The target was a cytoplasmic protein from Paraburkholderia.

Target sequence: MSDENYDVDAAVTHLNAHAHADSNGRCAAYVRQALAAGGIVIPQGPAVNYAKNYGPVLREHGFIEVSASELITPRKGDTAVIQPYPGGNVAGHITMYNGQRWVSDFRQNDMWGGPGYRQNKPAYKVYRWQGAQ

Starting minibinder sequence: MELSLEEKRKLYKIAERRAERIRKRLKRLYKKAKKVMPPEIAYFIMQMLMDIVEDAMDEFAKRLFGVSIDELFQ

Structure prediction before any mutation:
Amino acid sequence: MSDENYDVDAAVTHLNAHAHADSNGRCAAYVRQALAAGGIVIPQGPAVNYAKNYGPVLREHGFIEVSASELITPRKGDTAVIQPYPGGNVAGHITMYNGQRWVSDFRQNDMWGGPGYRQNKPAYKVYRWQGAQ
Amino acid sequence: MELSLEEKRKLYKIAERRAERIRKRLKRLYKKAKKVMPPEIAYFIMQMLMDIVEDAMDEFAKRLFGVSIDELFQ
């Protein structure tokens, strides 16, 4: 309803405070909680159990998909939704750019987060809050 | 007795290292559970158990320091 006041800084601050050095398969929960800290409350349920399903959910909450050319310089709050690859986590991955690095349940070195995603480069989309200046 | 913000952060980090050991054990349990149950069920159980650990860490911060984790690291 009223997503005008999404506080991307609050979301990023929450994520930075909670993220760990290593992944424990909690990316969706951590990003959802960060969104909630910024004022976007996504209720728990089957549609949000898996990171891979967040694209449509983010669009319902005022995010739009970012073009490939715009991905060269990510902006704070940009949220990547990455599909699973064979042998990887069935949930896929979701991660948010904090202005300096990508963060999920852990502090990542790049958008892919680890060698599995980096090698496989499965389908992905990046979403940006529509009200961002 | 009043702890400084830096002392609170140090104590939290000690507890967090212990919580991380528990999370790693749960991750190993999840890998084994996938062999004996549908992956969706194993994933849900792992997420529920991880929520318990995170709730305990949130409560630890609130009860011992009077602040949330967010406030502790702002």
């Amino acid at each position: 309803m009223s997503d005008e006041n999404y506080d991307v800084d609050a979301a990023v601050t929450h994520l930075n405070a909670h993220a760990h050095a290593d992944s424990n398969g909690r990316c969706a929960a951590y990003v959802r909680q960060a969104l909630a800290a910024g004022g976007i409350v996504i209720p728990q349920g089957p549609a949000v159990n898996y990171a891979k399903n967040y694209g449509p959910v983010l669009r319902e909450h005022g995010f739009i998909e970012v073009s490939a050319s715009e991905l060269i310089t990510p902006r704070k709050g940009d949220t990547a939704v990455i599909q699973p690859y064979p042998g990887g986590n069935v949930a896929g991955h979701i991660t948010m750019y904090n202005g300096q690095r990508w963060v999920s349940d852990f502090r990542q070195n790049d958008m892919w987060g680890g060698p599995g995603y980096r090698q496989n480069k499965p389908a992905y989309k990046v979403y940006r809050w529509q009200g961002a200046q | 007795m009043e702890l400084s913000l830096e002392e609170k952060r140090k104590l939290y980090k000690i507890a967090e290292r212990r919580a991380e050991r528990i999370r790693k054990r749960l991750k190993r349990l999840y890998k084994k559970a996938k062999k004996v149950m549908p992956p969706e069920i194993a994933y849900f159980i792992m997420q529920m158990l991880m929520d318990i650990v995170e709730d305990a860490m949130d409560e630890f911060a609130k009860r011992l320091f009077g602040v949330s984790i967010d406030e502790l690291f702002q």

All structures and binding effects described here came from computation rather than measurement.

The first trial put alanine in place of Gln47, a residue of the binder's second helix that hydrogen-bonded to target Arg26 and the Gly25 backbone. The model predicted a weaker interface. Alanine merely rested against Arg26, and the binder's Tyr43 shifted its hydrogen bonding from target Asn49 to Gly25 and Arg26, apparently without making up for the missing amide.

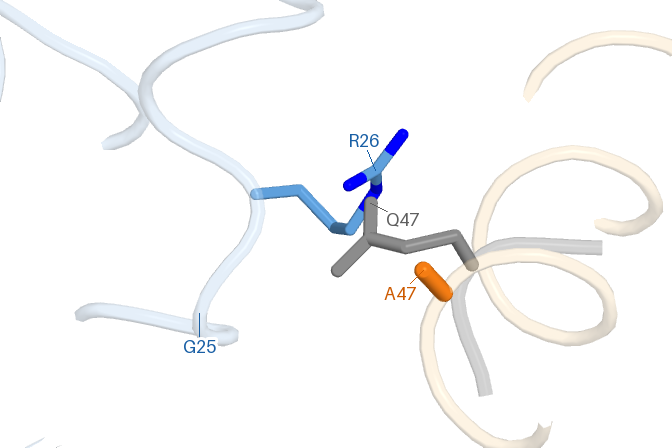
Alanine (orange) in place of Gln47 (gray), with target Gly25 and Arg26 (blue). Dashes in these pictures mark polar contacts in a single prediction; the text counts only contacts that most of the models share.

Trial 2 put tyrosine in place of Arg23, which lay against target His20 from the first helix and hydrogen-bonded to it. With tyrosine introduced, predicted affinity held steady, and the change was not kept. Tyrosine found no lasting partner, but new packing elsewhere, including binder Phe44 against target Gln44 and Gly45, may have compensated.

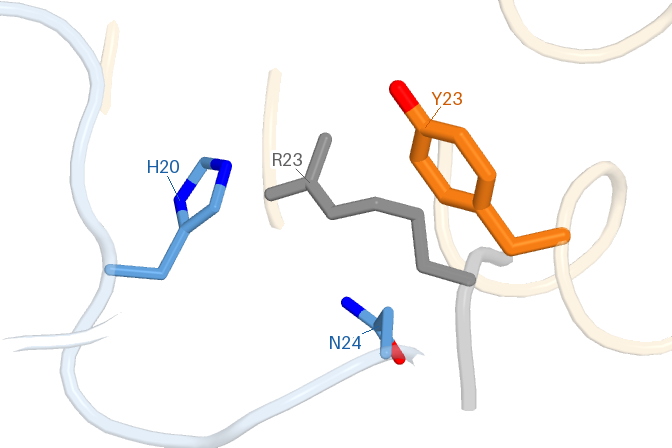
Tyrosine in place of Arg23, with target His20 and Asn24.

Trial 3 put glutamate in place of Gln47, the partner of target Gly25 and Arg26. Checked in silico, it looked like a downgrade. The binder could not be placed reliably. Although its charge might suit Arg26, glutamate lacks the hydrogen-bond donor of glutamine, which the target backbone probably required.

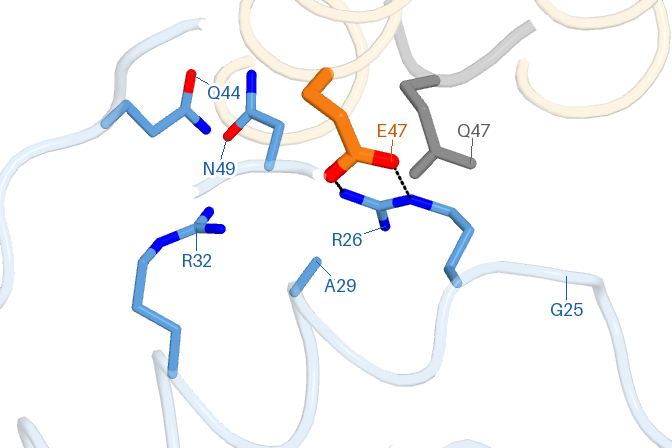
Glutamate in place of Gln47, with target residues including Gly25 and Arg26.

Trial 4 combined leucine in place of Glu40, in the second helix, with arginine in place of the terminal Gln74. The original residues only grazed target Tyr50 and Thr13, respectively. The pair left a much weaker predicted binder, with no dependable binding geometry. Such marginal contacts did not explain the loss, and neither change could be singled out.

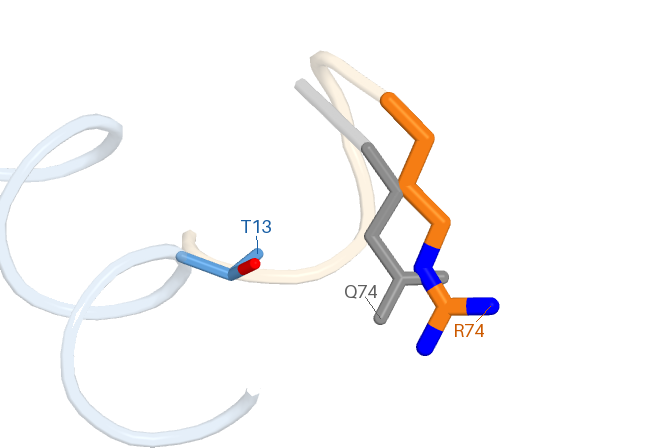
Arginine in place of Gln74, overlaid on the earlier design's pose, with target Thr13.

Trial 5 put serine in place of Glu20, a first-helix residue that hydrogen-bonded to target Asn24 and sat near target Asp22. The model indicated a stronger interface, and this design became the baseline. Serine made no persistent contact, while binder Glu54 gained a salt bridge to target Arg26. Relief of repulsion from Asp22 plausibly outweighed the lost hydrogen bond.

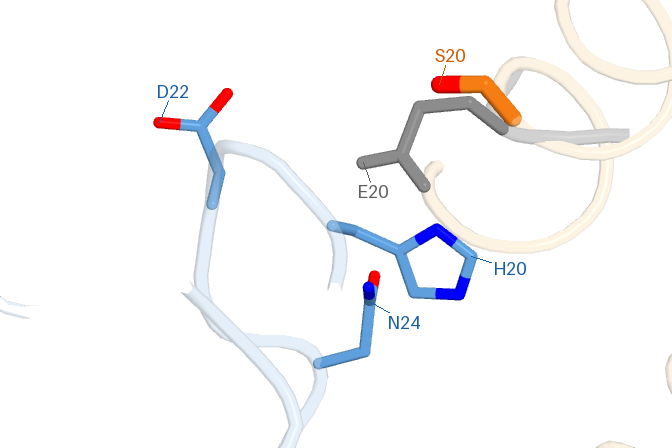
Serine in place of Glu20, with target His20, Asp22 and Asn24.

Trial 6 put lysine in place of Glu16, which hydrogen-bonded from the first helix to target His20. With this charge reversal, computed affinity fell sharply. Lysine had no stable partner, binder Arg23 lost its packing against target Asn24, and target His18 hydrogen-bonded to binder Asp58 instead of Asp70. This wider rearrangement may have mattered more than the bond to His20.

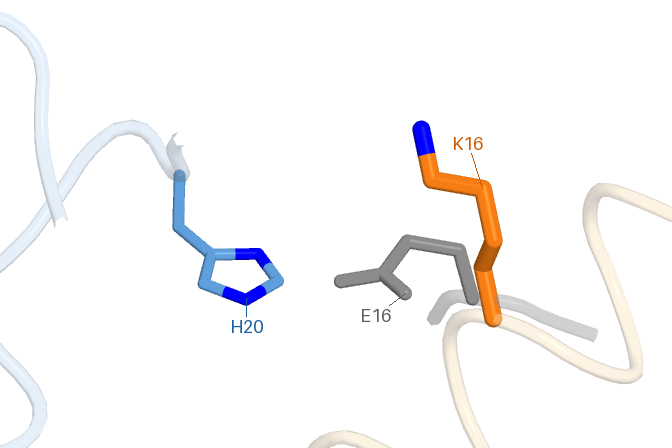
Lysine in place of Glu16, with target His20.

Trial 7 put glycine in place of Asp70, a third-helix residue that hydrogen-bonded to target His14 and His18. On computational assessment, this was a large downgrade. No well-defined complex emerged, probably because glycine removed a polar anchor, and perhaps because it also loosened the helix.

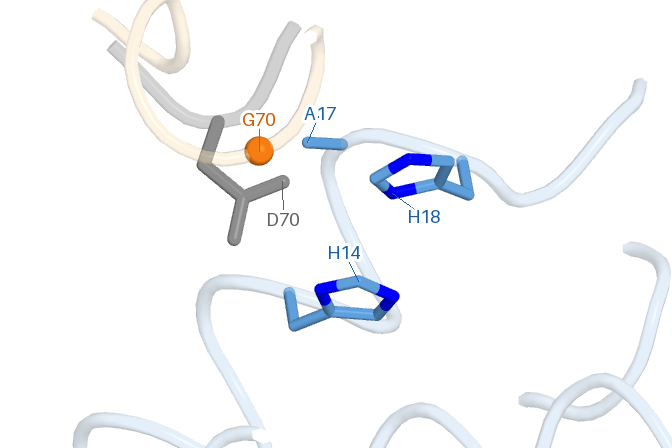
Glycine in place of Asp70, with target His14, Ala17 and His18.

Trial 8 put threonine in place of Ser68, a binder loop residue without sustained target contact. The change left an about equally good predicted binder and was set aside. Threonine also stayed clear of the target, as might be expected for a conservative change outside the interface.

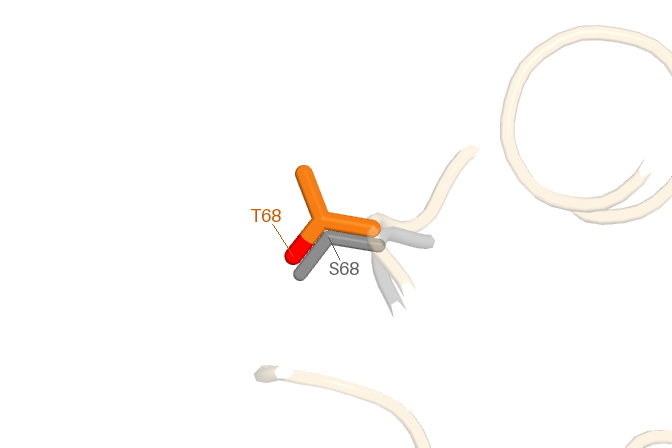
Threonine in place of Ser68, with no target residue near enough to show.

Trial 9 paired histidine in place of Tyr43 with asparagine in place of Asp51, both in the second helix. Tyr43 lay against target Tyr50 and Ala91 and hydrogen-bonded to the Asn49 backbone, while Asp51 formed a salt bridge with target Arg26. According to the model, the pair greatly weakened the interface. The binder's placement became uncertain, and the smaller ring, the lost charge or both could have been responsible.

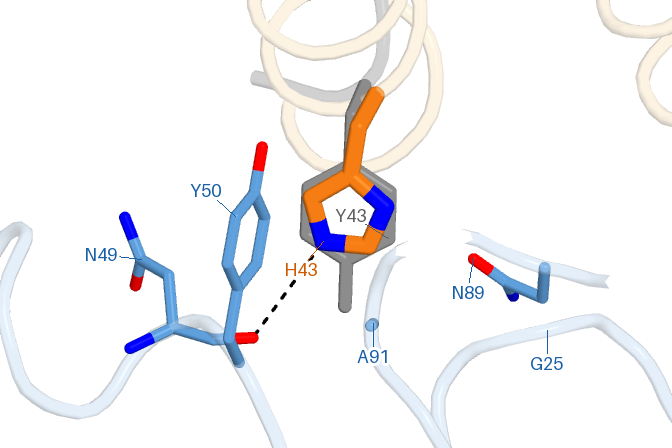
Histidine in place of Tyr43, with target residues including Asn49, Tyr50 and Ala91.

Trial 10 put aspartate in place of Glu54, a second-helix residue that formed a salt bridge with target Arg26 and met target Tyr30 through packing and hydrogen bonding. With aspartate introduced, predicted affinity rose substantially, and the change joined Ser20 in the baseline. Aspartate kept the same interactions, while binder Met50 gained packing against target Asn24 and binder Arg23 lost its packing against target His20. The shorter side chain may have drawn the helix closer or given up less flexibility on binding.

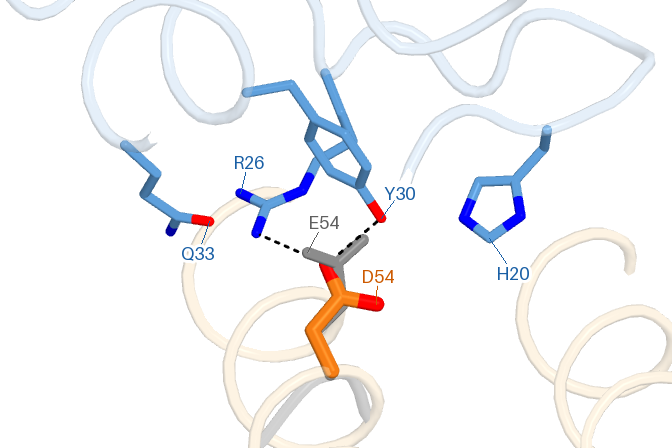
Aspartate in place of Glu54, with target His20, Arg26, Tyr30 and Gln33.

Trial 11 combined histidine in place of Met46 with threonine in place of Ser68. Met46, in the second helix, brushed target Asn24 and Gly25, whereas Ser68 had no regular partner. In silico, the pair looked like an upgrade, and both changes entered the baseline. His46 hydrogen-bonded to the Asn24 backbone and Thr68 remained unengaged, while target His20 regained packing with binder Arg23 and lost its bond to binder Glu16. The neutral result for threonine in trial 8 suggested histidine as the likelier contributor, although it was not tested alone.

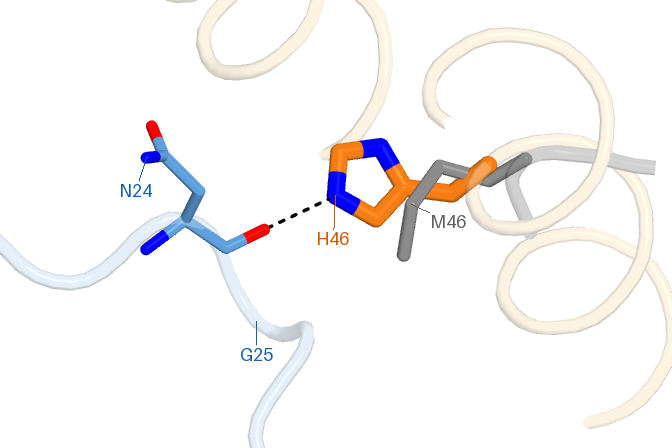
Histidine in place of Met46, with target Asn24 and Gly25.

Trial 12 put isoleucine in place of Pro39, which rested on target Val90 from the start of the second helix. This left the binder about as good in the model, and the baseline stood. Isoleucine touched the same valine, suggesting that either nonpolar residue sufficed.

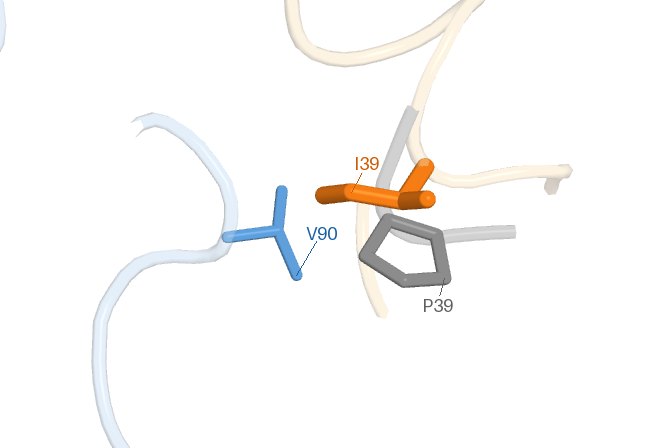
Isoleucine in place of Pro39, with target Val90.

Trial 13 put leucine in place of Arg23, which now lay against target His20 and Asn24. The model predicted a far weaker interface and gave no reliable arrangement of the complex. Branched, nonpolar leucine may have suited this polar surface less well than arginine or tyrosine, although tyrosine had been tested on a different baseline.

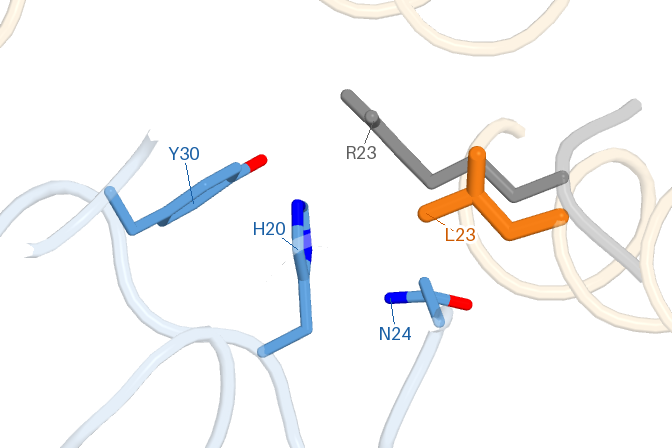
Leucine in place of Arg23, with target His20, Asn24 and Tyr30.

Trial 14 put valine in place of Ile69, which packed from the third helix against target Ala17 and His18. With valine introduced, computed affinity was essentially unchanged, and isoleucine was retained. Valine reached the same residues, so the extra carbon of isoleucine seemed dispensable.

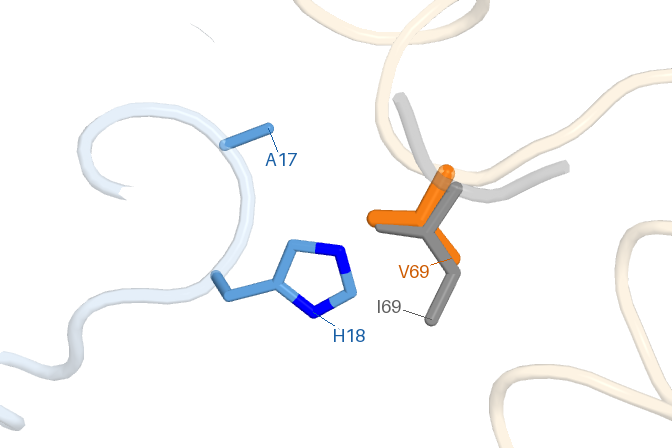
Valine in place of Ile69, with target Ala17 and His18.

Trial 15 put lysine in place of Gln47, still hydrogen-bonded to target Gly25 and Arg26. The computational check pointed to a downgrade. Lysine lay against Arg26 without those bonds, binder Asp54 lost its salt bridge, and binder Tyr43 switched from the backbone of target Asn49 to that of Gly25. Positive charge beside Arg26 probably compounded the loss of the amide.

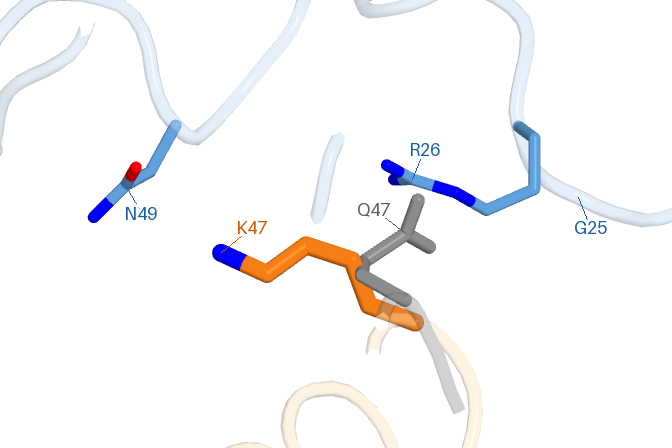
Lysine in place of Gln47, with target Gly25, Arg26 and Asn49.

Trial 16 put arginine in place of the binder's Tyr30, a first-helix residue in only glancing contact with target Asn89. The change left a comparable predicted binder and was not adopted. Arginine hydrogen-bonded to Asn89, but a peripheral bond competing with water may have added little.

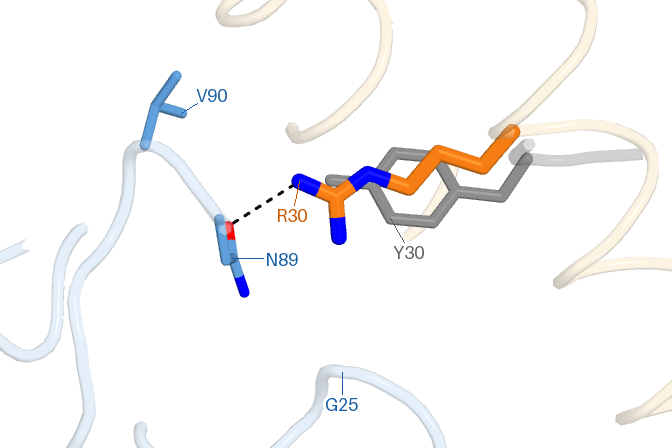
Arginine in place of binder Tyr30, with target Gly25, Asn89 and Val90.

The best design was that of trial 11, carrying Ser20, His46, Asp54 and Thr68. It was predicted to bind far better than the starting design, and its interface was modelled with confidence.

Final sequence: MELSLEEKRKLYKIAERRASRIRKRLKRLYKKAKKVMPPEIAYFIHQMLMDIVDDAMDEFAKRLFGVTIDELFQ

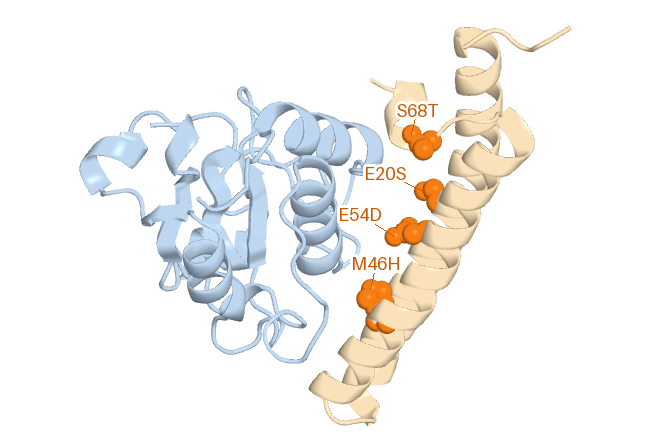
The final complex, with the target in pale blue, the binder in pale orange and the changed side chains as orange spheres.

Overall, the predictions favored a binder whose second helix engaged the target loop from Asn24 to Arg26. Target Arg26 was best met by a neutral amide at binder position 47, methionine packing at 50 and carboxylates at 51 and 54, with the shorter aspartate preferred at 54, where it also bonded to target Tyr30. Binder Tyr43 and His46 supplied rings that hydrogen-bonded to the target backbone, although they, like Asp51, were varied only in pairs. Around this core, the predictions favored aspartate at 70 for target His14 and His18, glutamate over lysine at 16, and a large side chain with a polar end at 23. Nonpolar contacts at binder positions 39 and 69 tolerated some variation in shape. The features to avoid were negative charge at binder position 20 near target Asp22, loss of the amide at 47, lysine at 16, leucine at 23 and glycine at 70, as well as Leu40 combined with Arg74 and His43 combined with Asn51.